# Designing a minibinder for a Bacillaceae RNA polymerase sigma factor

Target: MTTGQDIIEQWFYLYSNDVYHFLIYFTGSTDVEDLVQEVYIRAFNHLHQFKGNSSPKTWLFTIARNLAVDRKRKNAKELTKKQNSQIFAKTKEEMSPDLIYEQNEQTNEIMEAIMSLKKDYRDVVFLRAVKEFSISETASILKCSSSKVRVTYHRALKTIQNQLKGGRDS

Starting binder: SKFLIKFLFKLLAKDYAELKKAIREYEKNGGDKNSPEYKELKKMRNEAYKRLQEGLKELAKVIKDEEEFEEMLRIFLNAYNS

Structure prediction before any mutation:
Amino acid sequence: MTTGQDIIEQWFYLYSNDVYHFLIYFTGSTDVEDLVQEVYIRAFNHLHQFKGNSSPKTWLFTIARNLAVDRKRKNAKELTKKQNSQIFAKTKEEMSPDLIYEQNEQTNEIMEAIMSLKKDYRDVVFLRAVKEFSISETASILKCSSSKVRVTYHRALKTIQNQLKGGRDS
Amino acid sequence: SKFLIKFLFKLLAKDYAELKKAIREYEKNGGDKNSPEYKELKKMRNEAYKRLQEGLKELAKVIKDEEEFEEMLRIFLNAYNS
């Protein structure tokens, strides 16, 4: 007899660190504990709507993305077009635990390249490359087609590669 | 940096492999090989391969350690053979 409460508690243990990192990335702020709580409150209240067409992790990220969009609209006056390096460092440490000790400066460089991309490209690269969601899972989270994700990801990689050739020319 | 070039290279290899897989699945499901969708997938696959080759050439310029380069070459070959 598994209750909705038991299901949500299990999902919190499994996925909360990933949800935290996504919310920090997406909002540009480390102050996201209330958003994490709201993700799980909404998941609990809407559990009957979860039909199992996606993984629980994907569904939680869909909820998180919606909340993060709303938070960014409220905080647009306070946010700049650039994120501070502390946010990037925390995100990279938690996303690569096995390599954190050797790669703090290196993982900062990766996140800087990602954050230099325009929003559409950067969201796809973050979900596909950093969070390792599939094309279909990424499409579900971002509410766009799998074809759009595939094309956007391909173009984003071209952009990063071109930046590496041109951006280091001094 | 060398680390960013290596990271990008791994992503390029994955992109190429996934595009090859998308083409195989389209064909397996009886997809029309004259469709704009199929032609676009093949174009993207060819572009992904060219960029993967460019990535390997850039790695050859910056990786001096033989074992480190061999690791990258293995990633390339795995994507090519996928």

All structures and binding outcomes here are computed, not measured.

## Step 1: F3->N + L19->D

How do these substitutions affect the predicted favourability of binding?

Result: It falls sharply. In the template, the best design so far, F3 rests against target Q106 and L19 against target R150. Neither replacement keeps its contact, and the binder docks differently. Aspartate could pair with arginine, but no such salt bridge forms.

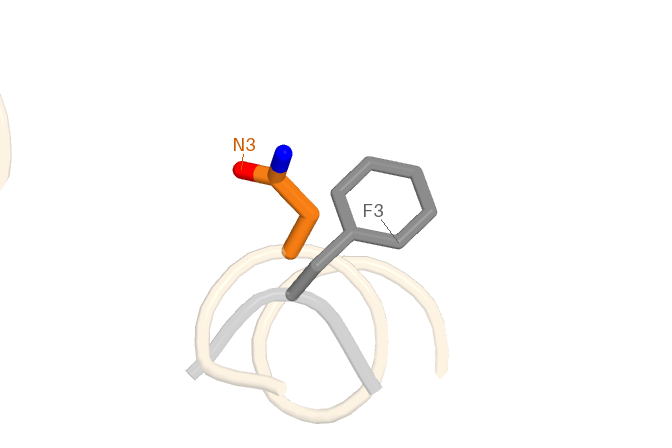
F3->N, with the old binder overlaid on the new pose and no target residue near enough to draw; close-ups show old side chains gray, new ones orange and target residues blue. In every panel, a dashed line is a polar contact in that particular model; the text follows the consensus of the predictions, so the two can differ.

## Step 2: F7->I + L12->N + K14->R

Does this combination reduce predicted binding?

Result: Yes, greatly. On the binder's first helix, F7 covers target I110 and L12 meets target L157, while K14 lies near the like-charged target R128. The variant cannot be placed reliably, so its contacts are unknown. It plausibly gives up hydrophobic contact without relieving the repulsion.

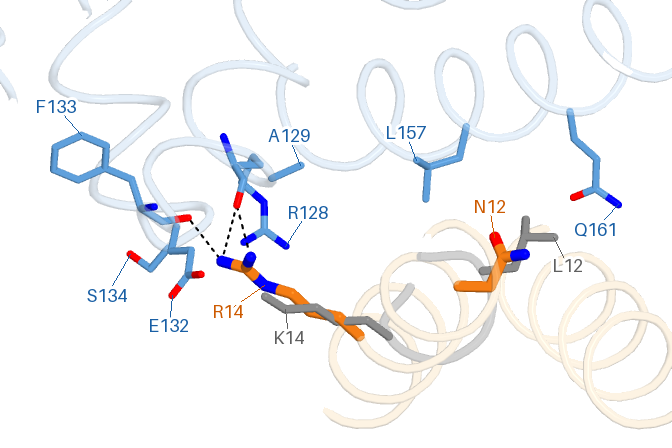
K14->R and L12->N, with target residues including R128, A129 and L157.

## Step 3: I5->E + G55->K

Is this pair predicted to gain affinity?

Result: No, it loses a great deal. Binder I5 only grazes target L164 and R168, and binder G55 grazes target Q161. Neither charged replacement finds a partner. The binder shifts, losing S1's backbone hydrogen bond to target E109 and L4's contacts with target E109 and A113. Even peripheral positions may help seat it.

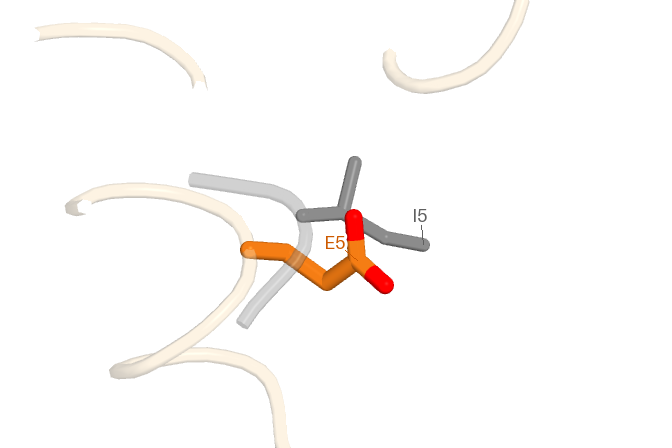
I5->E, with the old binder overlaid on the new pose and no target residue within range.

## Step 4: M44->Y + E54->D

How does this pair alter the modelled interaction?

Result: It diminishes it. On the binder's second helix, M44 lies against target R150, V151 and H154, and E54 forms a salt bridge with target K165. These contacts vanish as the binder reorients. Tyrosine may be too bulky, or aspartate too short.

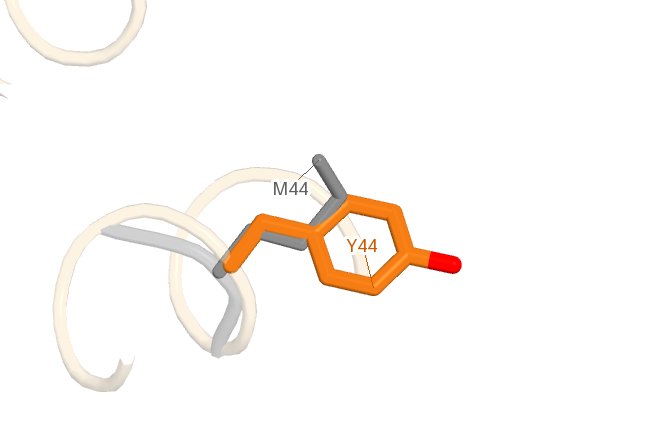
M44->Y, with the old binder overlaid on the new pose and no target residue close by.

## Step 5: F3->L + F7->K

Which is predicted to bind more tightly, this variant or the template?

Result: The template. The binder's two phenylalanines meet target Q106 and I110, whereas their replacements make no lasting contact in an altered pose. A charged lysine is probably a poor cover for the nonpolar I110, though its effect is not isolated.

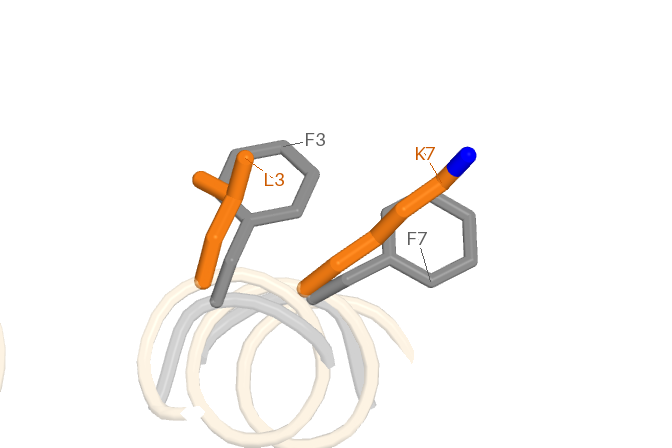
F3->L and F7->K, with the old binder overlaid on the new pose and no target residue near enough to show.

## Step 6: F7->M + E54->R

What happens to the computed favourability of binding?

Result: It goes down. The binder settles differently, without F7's contact with target I110 or E54's bridge to target K165. Methionine is hydrophobic but lacks the flat ring, and arginine would put a positive charge beside K165. Either could be responsible.

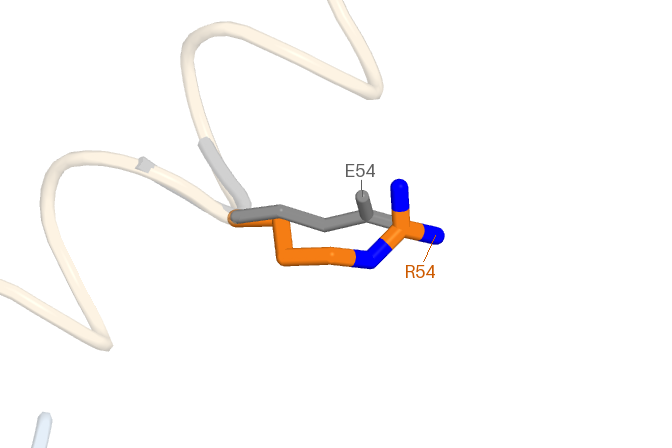
E54->R, with the old binder overlaid on the new pose and no target residue within range.

## Step 7: Y49->L + R51->A

Do these substitutions reduce predicted binding?

Result: No, they increase it, and this variant becomes the template. Binder position 49 makes no persistent target contact before or after. R51 contacts target K158, Q161 and N162, while A51 keeps only the backbone hydrogen bond to Q161. Binder E47 gains a salt bridge with K158, and binder D15 nestles against target H154. Removing a positive charge beside K158 may free it for E47, although Y49->L could also contribute.

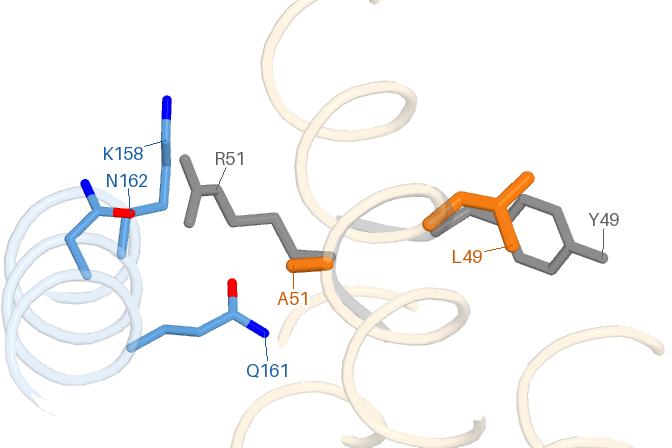
R51->A and Y49->L, with target K158, Q161 and N162.

## Step 8: F3->M + L4->W + E40->D

Is a gain in affinity expected from this combination?

Result: No, a large loss is. Binder M3 keeps target Q106 but lets go of I110, which F3 reaches in this template. Binder W4 retains target I110 and L164, trading E109 for A113 and I160. Binder D40 loses a faint contact with target R155. Elsewhere, binder S1 loses its backbone bond to E109 and L8 leaves target L157, suggesting that tryptophan's bulk may wedge the helix out of place.

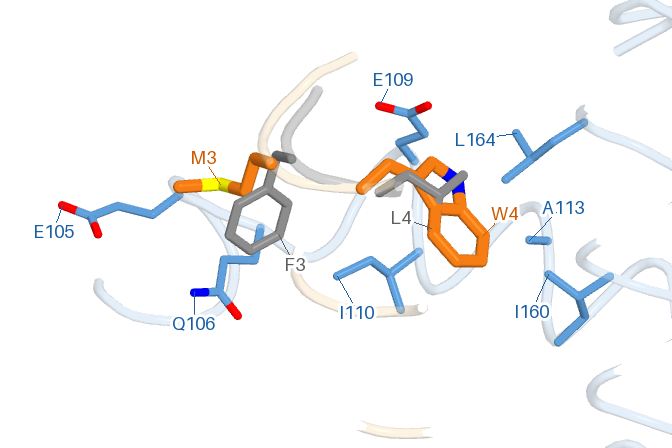
L4->W and F3->M, with target residues including Q106, I110, A113, I160 and L164.

## Step 9: L8->W + E47->Y + E54->S

How does the predicted interaction change?

Result: It is greatly diminished. Binder L8 fits against target L157, I160 and Q161. Binder E47 hydrogen-bonds to target H154 and pairs with K158, while E54 pairs with K165. All are lost in a different pose. Removing two acids that face lysines is probably costly, and tryptophan may overfill the leucine's site.

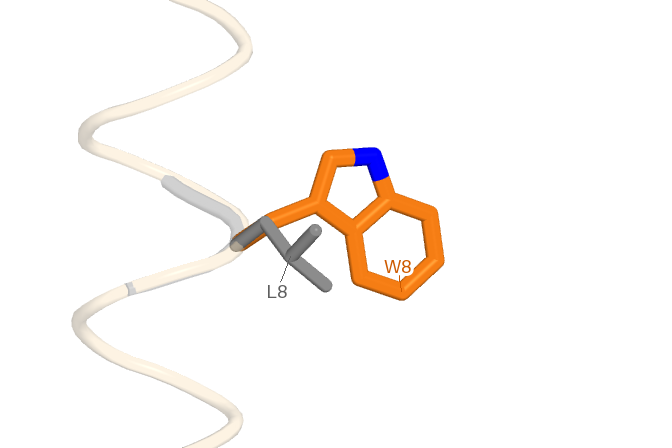
L8->W, with the old binder overlaid on the new pose and no target residue close by.

## Step 10: L4->T + D15->E + M44->H

Does this variant or the template bind more tightly in the prediction?

Result: The template does. Binder L4 contacts target E109, I110 and L164; D15 meets H154 and L157; and M44 meets V151 and H154. The binder repositions, and no replacement holds these contacts. Threonine and histidine offer less hydrophobic surface, a plausible cause.

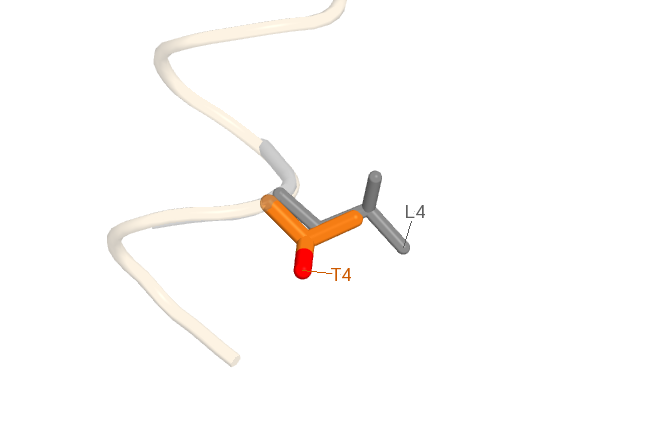
L4->T, with the old binder overlaid on the new pose and no target residue near enough to show.

## Step 11: F3->L + F7->Y + A51->M

How is the modelled favourability of binding affected?

Result: It drops steeply. In a changed pose, binder positions 3 and 7 leave target Q106 and I110, and position 51 loses its backbone bond to target Q161. Tyrosine's hydroxyl may suit I110 poorly, or methionine may crowd Q161; the effects cannot be separated.

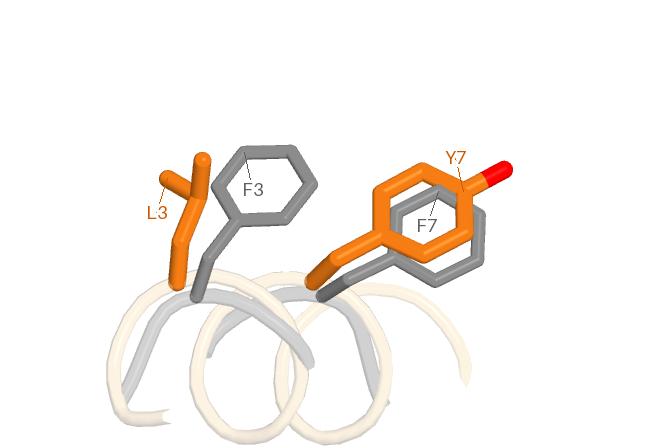
F3->L and F7->Y, with the old binder overlaid on the new pose and no target residue within range.

## Step 12: F3->N + E66->P + L73->K

Does this combination reduce predicted binding?

Result: No, it increases it, and the variant becomes the template. Binder N3 keeps target Q106, a reasonable polar neighbour, but gives up I110, and binder S1 loses its backbone bond to target E109. Positions 66 and 73, on the binder's third helix, have no lasting target contact either way. The contacts do not explain the gain. Since F3->N also appears in step 1, that loss may owe more to L19->D, although the templates differ.

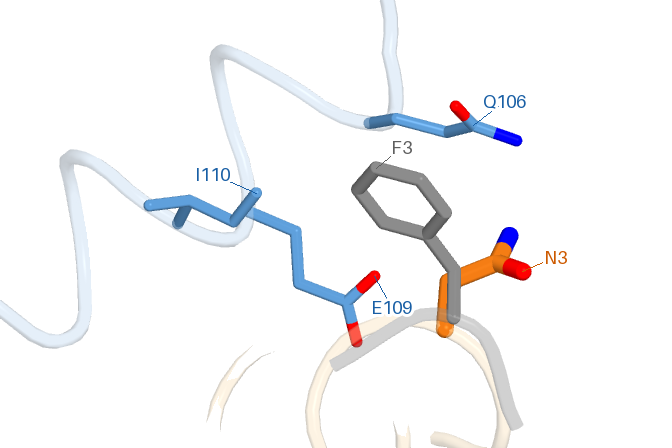
F3->N, with target Q106, E109 and I110.

## Step 13: L12->I + D15->A + E40->L

Do these substitutions bring a predicted gain in affinity?

Result: No, it is essentially unchanged, and the template stays. Binder I12 preserves the contact with target L157. Binder A15 loses the hydrogen bond to target H154 and merely brushes Y153 and L157. Binder L40 exchanges this template's salt bridge with target R155 for a light touch on V151. Binder E58 loses its bridge to target R168, while M44 gains target R150. These polar links appear individually nonessential, or their loss is offset.

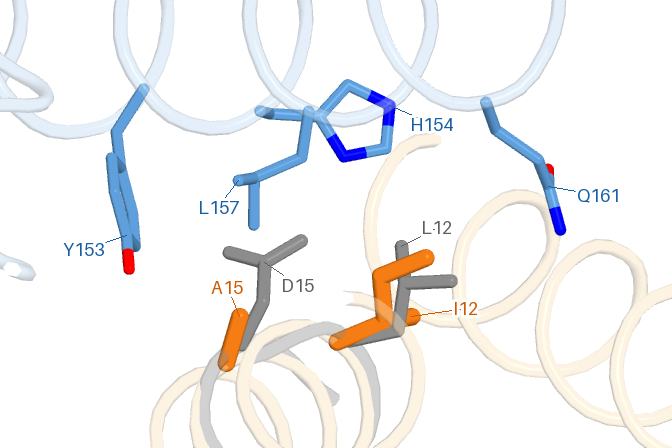
D15->A and L12->I, with target Y153, H154, L157 and Q161.

## Step 14: N3->E + M44->A + E58->K

What does this combination do to the computed interaction?

Result: It weakens it. Binder E3 still meets target Q106, but A44 keeps only target H154, losing V151. Binder K58 puts a like charge near target R168 in place of a salt bridge, and L4 leaves target A113. New contacts from binder S1, D15 and A22 to target E109, Y153 and R150, respectively, apparently fail to compensate.

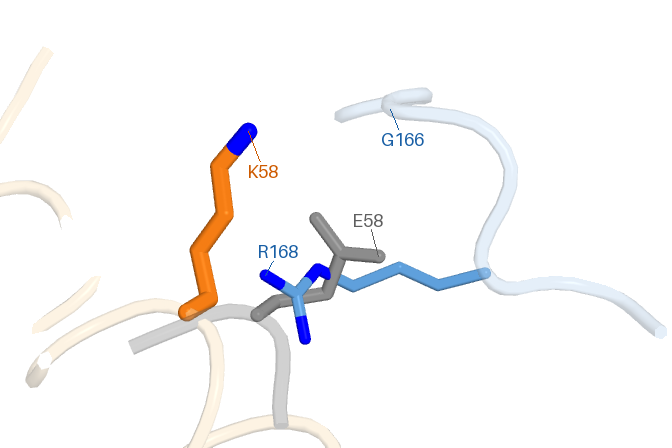
E58->K, with target G166 and R168.

## Step 15: L11->P + D15->A

Which is expected to bind more tightly, this variant or the template?

Result: Neither; they look equivalent, so the template is kept. Binder P11 retains target A129 and L157, while A15 trades target H154 and L157 for Y153. Binder L4, E18 and L19 gain target I160, I135 and H154, respectively, and L8 loses L157. This rearrangement may balance out, though proline usually strains a helix, so the tolerance deserves caution.

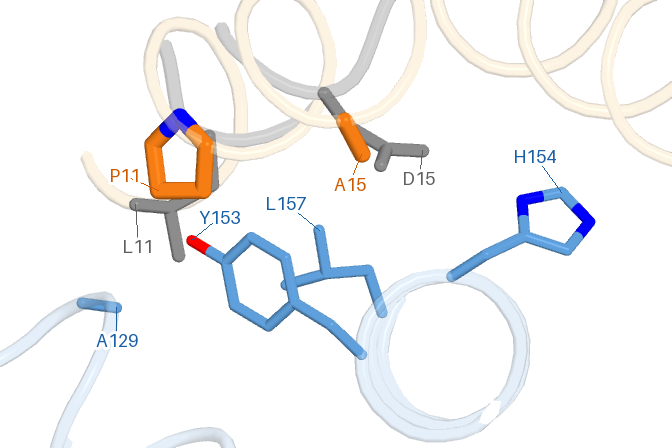
L11->P and D15->A, with target A129, Y153, H154 and L157.

## The final design

The best design comes from step 12 and carries F3->N + Y49->L + R51->A + E66->P + L73->K. It is predicted to bind far better than the start, with a confidently modelled interface.

Final binder: SKNLIKFLFKLLAKDYAELKKAIREYEKNGGDKNSPEYKELKKMRNEALKALQEGLKELAKVIKDPEEFEEMKRIFLNAYNS

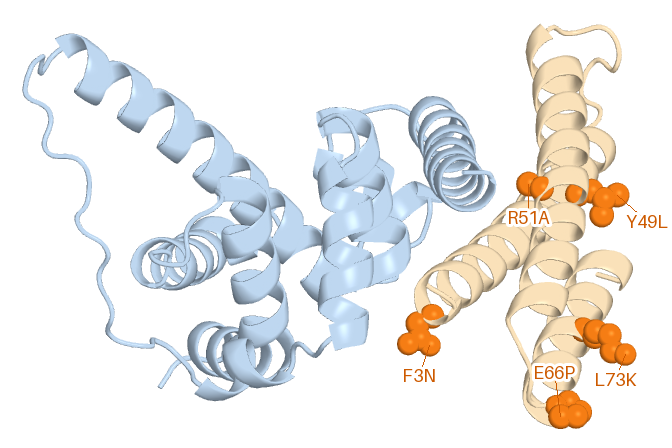
The final complex, with the target pale blue, the binder pale orange and side chains that differ from the start as orange spheres.

## What this target wants

Every step combines substitutions, so preferences at single positions are inferences.

The predictions favor a hydrophobic stripe on the binder's first helix: L4, F7, L8, L11 and L12 against target I110, A113, A129, L157, I160 and L164. Binder L19 meets target R150, and M44 on the second helix covers V151 and H154. Isoleucine is tolerated at binder position 12, and position 3 can be polar.

Around this core, they favor acids facing the target's basic residues: binder E18 with R128, E40 with R155, E47 with K158, E54 with K165 and E58 with R168. The bridges from E40 and E58 appear expendable, as does binder D15's hydrogen bond to H154. Small alanine seems to suit binder position 51, beside target Q161.

The predictions argue against tryptophan at binder positions 4 and 8 and positive charges facing target K165 or R168. Replacing binder F7, M44 or E54 also looks risky, since every variant that does so is predicted to bind less well.